Student: A phenylalanine in a loop near the target's C terminus offers a binder both its ring and its backbone. The target is a DUF2834 domain-containing protein: MTQTISSHARKRRRTLWVMTVVGFFVPTAMFGKFFKDNGFGKDSWKKFGEQAAGNLPAAAILADAGLTANAFITWAAWDAHQNKIRGWWVVYPATFGVGICFGAPLYLLMREYKLGDAAFLPREAG

The starting design is a 64-residue minibinder: MKKNKKQKKEAIKYKIFQLIMFSFLKKFLKENKVEDPSLQGFLYFLEQEQKSITIKIFFLLSSD

Structure prediction before any mutation:
């Protein structure tokens, strides 16, 4: 029934796990640093919003980031549908809440656990 | 003044982090000989996004 996980599959899982952990903690630490520097109160949230959208260049960069995240999620939804990956929707809050650097390796990790060594081959017919 | 420079530096740091992470994702995919068209599309997405991020870093550095 369950085969021994190949050394290649174990390395892939470890690699994706590391990227997922780094992708979670680095953006979170950077966001946390902002609030450490400015406090955690209502004024800090208002200031964060003003800095992110307070001028046209900043707003354009933010809008581009949002569109990029949507493109990734659209691809992930399509890929998950084709590969019958349940629970893929968690990638949505992961990507928009933390960042695409967390959401992308997280999705690939979920994909890896579902597909194993077949992950890089064309989808099976039928 | 001092605060604006700090915010710009932090934005550049985040963009550099994104480039590094996308490079790791590309390396992961390329090491495994991607034959799945869906993953090939994702690899293309990562390549285009790195170019976009690089342009944004250049723009931020030039805006002083």
């Amino acid at each position: 029934m369950t085969q021994t996980i190949s050394s290649h599959a174990r390395k892939r899982r470890r690699t994706l796990w590391v990227m997922t952990v780094v992708g979670f903690f680095v953006p979170t630490a950077m966001f946390g640093k902002f609030f450490k520097d400015n406090g955690f109160g209502k004024d800090s949230w208002k200031k964060f919003g003003e800095q992110a959208a307070g001028n046209l260049p900043a707003a354009a960069i933010l809008a581009d980031a949002g569109l990029t995240a949507n493109a990734f999620i659209t691809w992930a939804a399509w890929d998950a549908h084709q590969n019958k990956i349940r629970g893929w929707w968690v990638v949505y809050p992961a990507t928009f809440g933390v960042g695409i650097c967390f959401g992308a390796p997280l999705y690939l990790l979920m994909r890896e656990y579902k597909l194993g060594d077949a992950a890089f081959l064309p989808r099976e017919a039928g | 003044m001092k605060k604006n420079k700090k915010q710009k530096k932090e934005a550049i740091k985040y963009k550099i982090f994104q480039l590094i992470m996308f490079s790791f994702l590309k390396k992961f995919l390329k090491e495994n000989k991607v034959e799945d068209p869906s993953l090939q599309g994702f690899l293309y997405f990562l390549e285009q996004e790195q170019k976009s991020i690089t342009i944004k870093i250049f723009f931020l550095l030039s805006s002083d």

How do they meet?

Tutor: Every structure and binding change here is computed, not measured. That phenylalanine, target F120, makes backbone hydrogen bonds with the loop between the binder's two helices, which lie against a largely hydrophobic, helical surface.

Student: Binder Q7 hydrogen-bonds to target Q51, E10 grazes target M30, and E49 hydrogen-bonds to target T68 near the like-charged D64. Are Q7F, E10F and E49Q predicted to be favourable or unfavourable for binding?

Tutor: Favourable, so this variant becomes the parent, the design that further mutations build on. F7 settles among target F34, F48, Q51, A52, A58, A59 and L62, while F10 meets target M30, F31, F34 and L62. Q49 keeps its hydrogen bond without the charge. Burying hydrophobic surface and easing repulsion may both contribute.

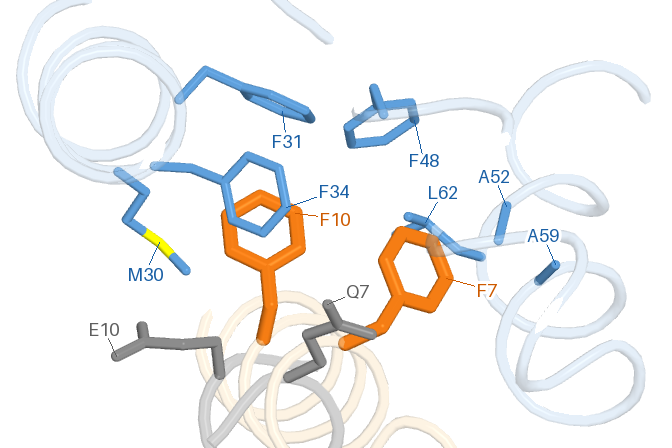
Q7F and E10F, with old side chains gray, new ones orange, and target residues including M30, F34 and L62 blue. Throughout, dashed lines are the polar contacts of just the one model drawn; the discussion ignores those that don't recur across predictions.

Student: Binder N4 hydrogen-bonds to target Q51, G54 and N55, K8 brushes target N55 and A58, and F24 rests on target M19. Are N4Q, K8S and F24M likely to strengthen binding?

Tutor: No, they are predicted to weaken it. M24 still reaches target M19, but Q4 loses the hydrogen bonds and S8 makes little contact. The longer glutamine may fit this turn of the target poorly.

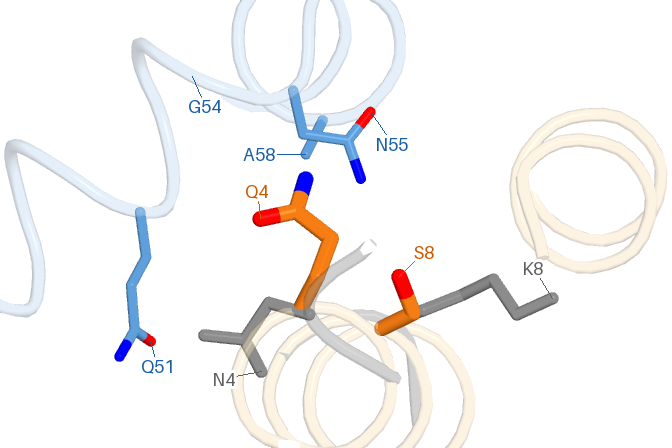
N4Q and K8S beside target Q51, G54, N55 and A58.

Student: Binder F22 contacts target I100, K33 skims target F120, and L60 lies against target A58 and I61. Would the F22D, K33E, L60Y variant be expected to bind more weakly than the parent, or more strongly?

Tutor: Far more weakly, most likely. The prediction gives no reliable placement, so there are no new contacts to read. Aspartate beside the hydrophobic target I100 is one plausible cost.

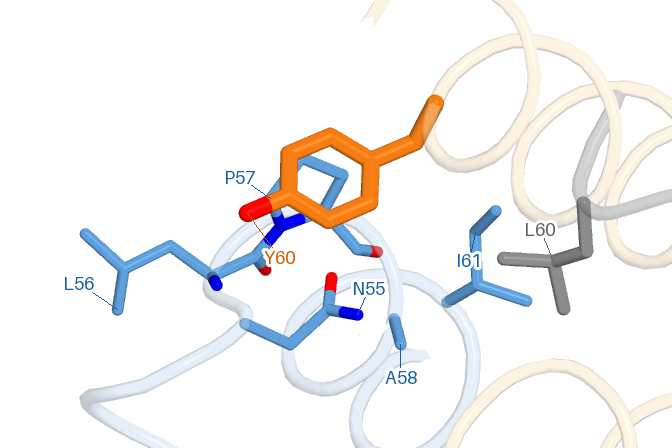
L60Y overlaid on the parent's pose, near target P57, A58 and I61.

Student: Binder F10 and Y14 both touch target M30, F31 and L62. Binder E35 and D36 bond to target F120's backbone, and D36 forms a salt bridge with target R111. Is predicted binding diminished by F10E, Y14K, E35D and D36N?

Tutor: Yes, greatly. E10 has no lasting contact, and K14 keeps only target M30. D35 loses its backbone bond and N36 the salt bridge. Charges probably suit the hydrophobic patch poorly, though the loop changes may matter too.

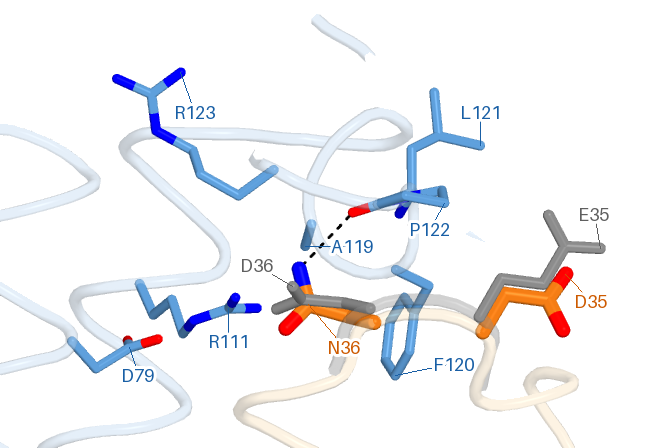
D36N and E35D beside target R111, F120 and P122.

Student: Binder F17 sits on target V22, V26, P27 and C101, Q18 on target C101, and F42 on target F72, W75 and L108. With E35 bonded to target F120, what is the net effect of F17Y, Q18E, E35R and F42M?

Tutor: A net loss in predicted binding. Y17 gains a hydrogen bond to target G23's backbone, but R35 bonds to target A119 instead, binder D36 loses its backbone bond, and M42 leaves target L108. The disturbed loop pairing may outweigh the gain.

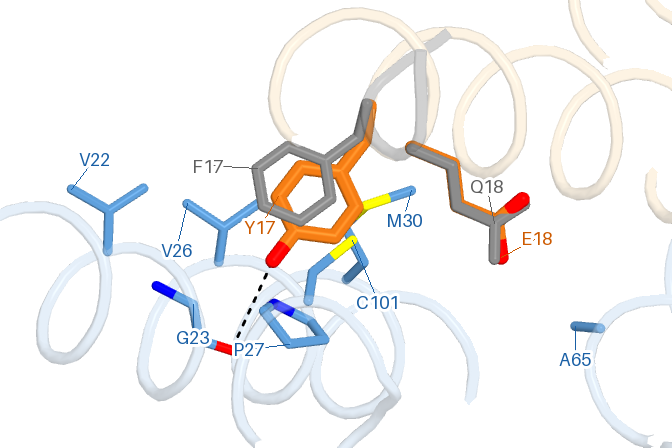
F17Y and Q18E beside target G23, V26, P27 and C101.

Student: Binder F10 covers the patch around target F31, L25 touches target M19 and P105, and F45 meets target T68, F72 and I100. Do F10W, L25F and F45A look favourable or unfavourable?

Tutor: Strongly unfavourable in the prediction, with no dependable bound arrangement. The larger rings may crowd the interface while alanine leaves a gap.

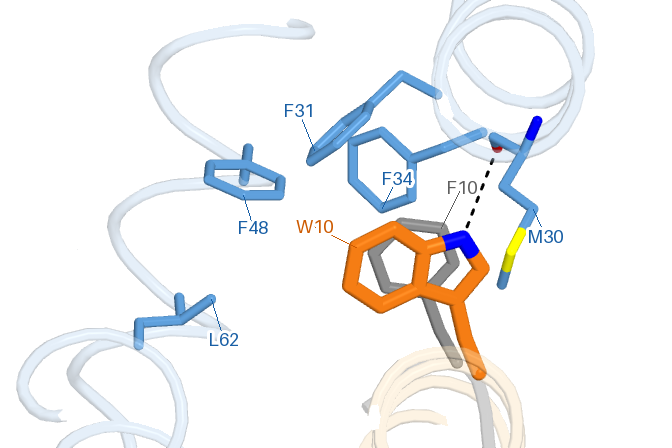
F10W beside target M30, F31, F34 and L62.

Student: Binder L25 and F45 have those same neighbours, and L60 rests on target A58 and I61. Are L25V, F45Y and L60A likely to strengthen binding?

Tutor: No, modelled binding weakens. V25 and A60 hardly reach the target. Y45 bonds to target T68's backbone, while binder Q49 loses its bond to that residue. Thinner packing from the shortened side chains is a possible cause.

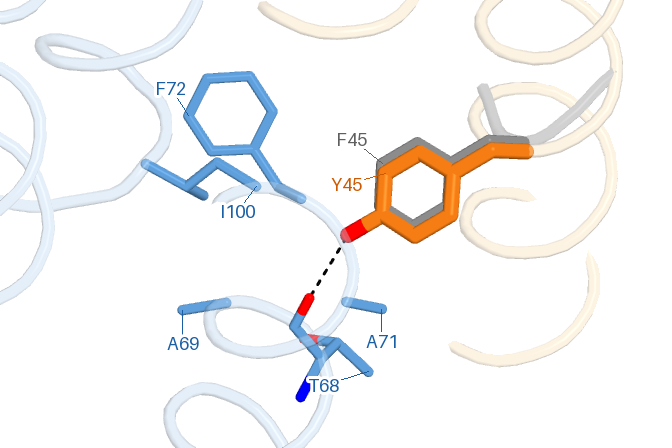
F45Y beside target T68, A71, F72 and I100.

Student: Binder K8 grazes target N55, F10 and F17 lie along the target helix bearing V26 and M30, and F28 contacts target R12, T15, L16, M19 and F120. Would K8N, F10E, F17I and F28Y make predicted binding weaker or stronger?

Tutor: Much weaker. N8 and Y28 gain hydrogen bonds to target N55 and E112 respectively, but E10 nearly loses contact and I17 keeps only target V26. The new polar bonds apparently cannot replace the aromatic packing.

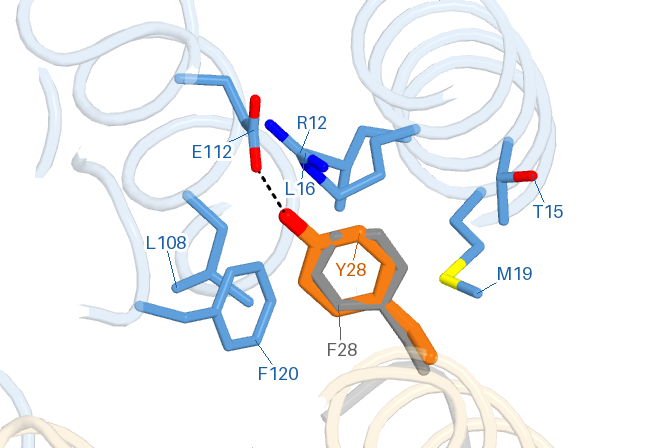
F28Y beside target R12, L16, E112 and F120.

Student: Binder N4 bonds around target G54, K15 to target I61 and D64, and E35 and D36 to target F120. Is binding diminished in the N4S, K15Y, E35Y, D36R variant?

Tutor: Yes, sharply, according to the prediction, which leaves the binder's position uncertain. The mutations remove the salt-bridge partners of target D64 and R111, and binder R36 could repel the latter.

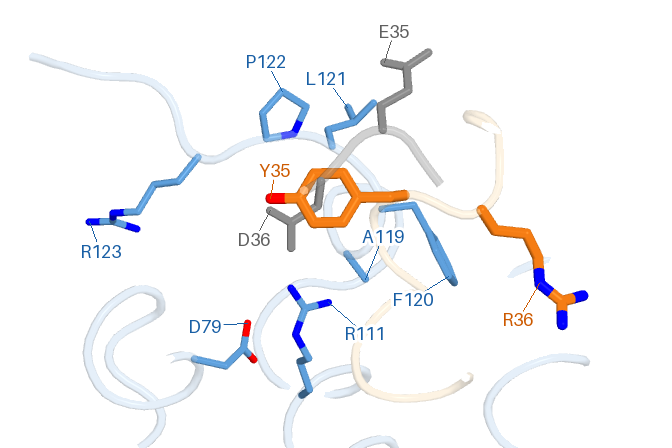
D36R and E35Y overlaid on the parent's pose, near target D79, R111 and F120.

Student: Binder M21 touches target M19 and C101, F42 lies against target F72 and W75, and F59 and L60 share target I61. What is the net effect of M21L, F42Q, F59Y and L60W?

Tutor: A large computed loss, and no trustworthy complex. Glutamine may be a poor partner for the target's rings, but any of these mutations could contribute.

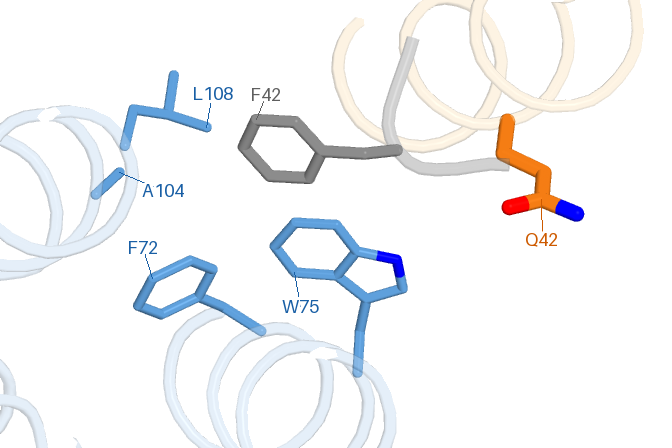
F42Q overlaid on the parent's pose, near target F72, W75 and L108.

Student: Binder F17 covers target V26 and P27, L29 skims target F120, E35 bonds to it, and S38 hydrogen-bonds to target W75 and D79. Are F17L, L29K, E35L and S38L favourable or unfavourable?

Tutor: They are predicted to be very unfavourable, and no clear binding mode emerges. Leucine lacks both serine's hydroxyl and phenylalanine's flat face, so bonding and packing may suffer together.

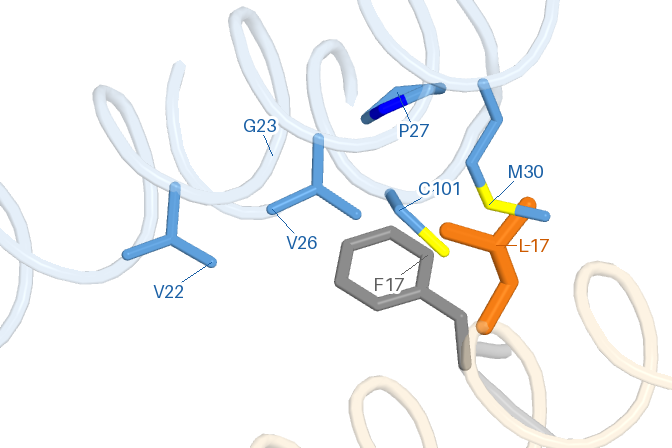
F17L overlaid on the parent's pose, near target V22, V26, P27 and C101.

Student: Binder K6 brushes target N38 and Q51, F24 touches target M19, D36 pairs with target R111, and F45 meets target T68, F72 and I100. Are K6R, F24I, D36G and F45L likely to strengthen binding?

Tutor: No, expected binding falls steeply, without a settled placement. Glycine gives up the salt bridge and may loosen the loop.

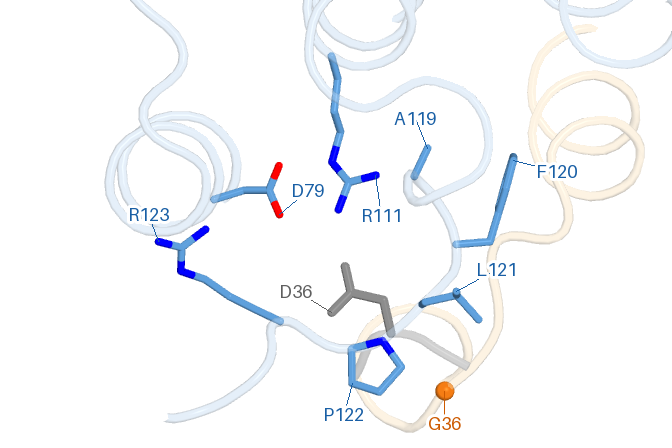
D36G overlaid on the parent's pose, near target R111, F120 and L121.

Student: Binder N4 bonds around target G54, F7 fills the pocket by target F48, and L29 grazes target F120. Would the N4P, F7P, L29I variant bind more weakly or more strongly?

Tutor: More weakly, the prediction suggests. P4 has no stable contact, P7 keeps only target Q51, and I29 stays marginal. Proline lacks a backbone hydrogen-bond donor and probably cannot fill the space the ring leaves.

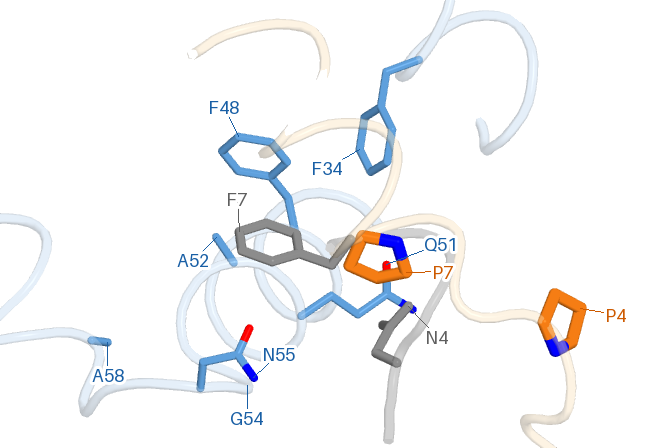
F7P and N4P beside target F48, Q51, G54 and N55.

Student: Binder K6 lightly touches target N38, F17 covers target V22, V26 and P27, and L60 meets target A58 and I61. Is modelled binding diminished by K6F, F17K and L60I?

Tutor: Yes, severely, and the binder cannot be placed with assurance. Burying lysine's charge against that nonpolar surface would probably be costly.

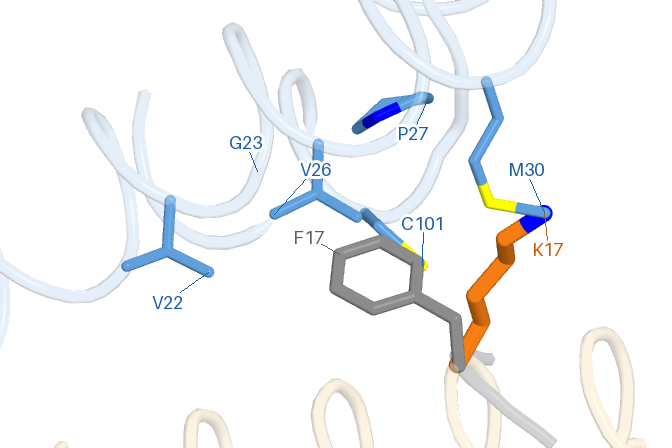
F17K overlaid on the parent's pose, near target V22, V26 and P27.

Student: Binder F10 sits by target F31, A11 scarcely reaches target A58 and L62, and F28 lies between target M19 and F120. What is the net effect of F10K, A11W and F28T?

Tutor: A large loss in predicted binding. W11 gains packing with target F31, A52 and L62, but K10 only bonds to target M30's backbone and T28 only touches target T15. The added ring seemingly cannot offset those removed.

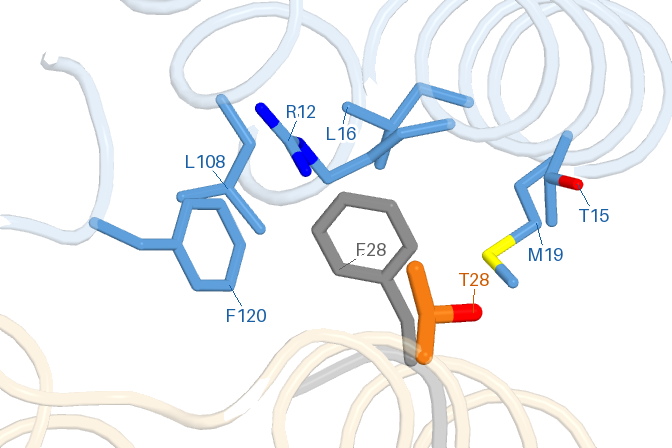
F28T beside target R12, T15, M19 and F120.

Student: Binder K3 skims target G54 and N55, and A11 target A58 and L62. L25 contacts target M19 and P105, and F42 target F72, W75 and L108. Are K3H, A11V, L25Q and F42Y favourable or unfavourable?

Tutor: Favourable in the prediction, and this variant becomes the parent. V11 now nestles against target A58 and L62, Q25 shifts to target L108, Y42 keeps target F72 and W75, and H3 stays peripheral. Valine may fill a small gap, but some packing is lost elsewhere, so the contacts explain the gain only partly.

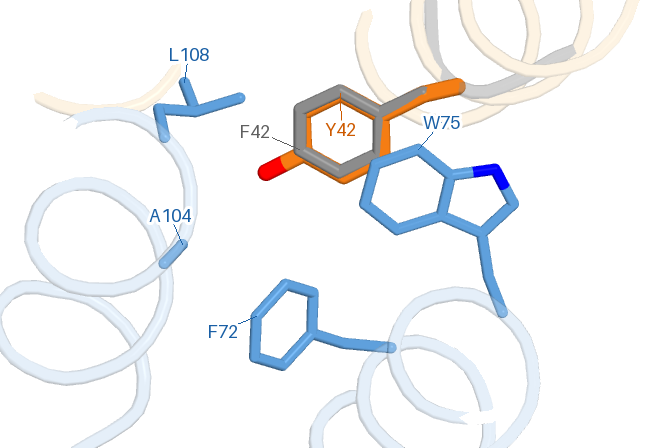
F42Y beside target F72, W75, A104 and L108.

Student: Binder K15 and K56 form salt bridges with target D64, Q25 touches target L108, and F28 still lies between target M19 and F120. Are K15F, Q25Y, F28D and K56F likely to strengthen binding?

Tutor: No, computed binding is far weaker, with no convincing fit. Target D64 loses its lysine partners, and binder D28 would bring charge into a mostly hydrophobic pocket; either could be responsible.

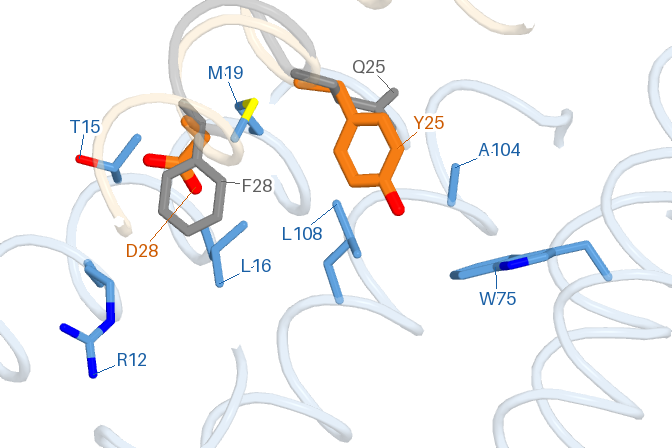
F28D and Q25Y overlaid on the parent's pose, near target L16, M19 and L108.

Student: Binder Q25 meets target L108, D36 holds target R111 and F120, and P37 rests on target P122. Would Q25L, D36H and P37S make binding weaker or stronger?

Tutor: Much weaker, by prediction, and the bound geometry is unresolved. Earlier parents accommodate L25, so suspicion falls more on losing the aspartate's charge and the proline's rigidity.

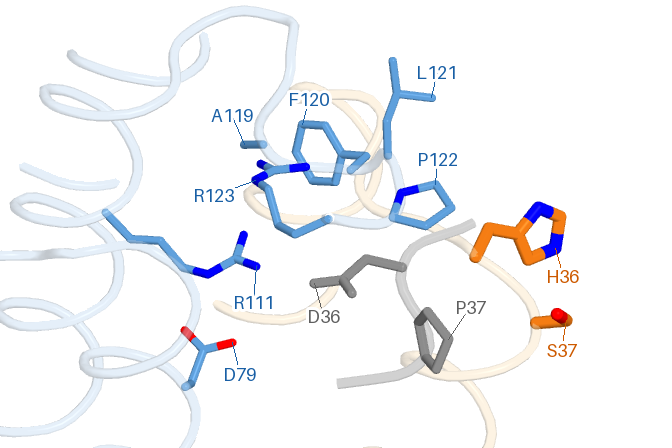
D36H and P37S overlaid on the parent's pose, near target R111, F120 and P122.

Student: Which design comes out best overall?

Tutor: The one carrying K3H, Q7F, E10F, A11V, L25Q, F42Y and E49Q, predicted to bind far better than the start: MKHNKKFKKFVIKYKIFQLIMFSFQKKFLKENKVEDPSLQGYLYFLEQQQKSITIKIFFLLSSD

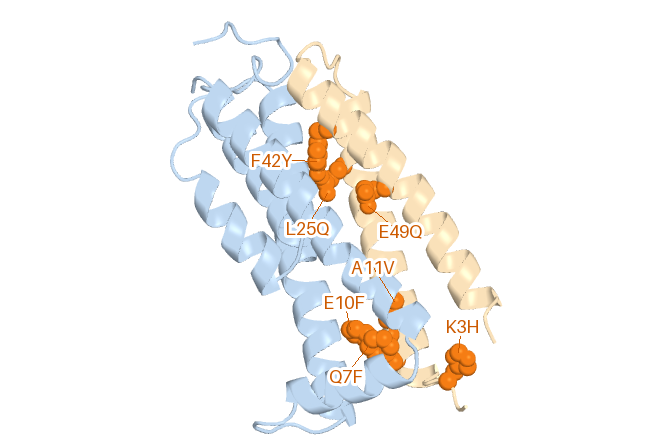
The final complex, with the target pale blue, the binder pale orange and side chains that differ from the start as orange spheres.

Student: What does this target want from a binder?

Tutor: The mutations come in groups, so preferences at single positions are inferences. The predictions favour a hydrophobic face on the binder's first helix: aromatic rings at 7, 10, 14, 17 and 28, with a compact valine at 11. On the second helix, they favour phenylalanine or tyrosine at 42, against target F72 and W75, and keeping binder F45 and L60.

Around that packing, they favour polar residues with specific partners: binder N4 at the turn around target G54, K15 and K56 by target D64, neutral Q49 at target T68, and S38 at target W75 and D79. Binder E35 and D36 hold target F120's backbone, with D36 also pairing with target R111. The changes to avoid are charges on the hydrophobic patches, smaller replacements for the rings, prolines at binder 4 and 7, and disruption of the loop that grips target F120.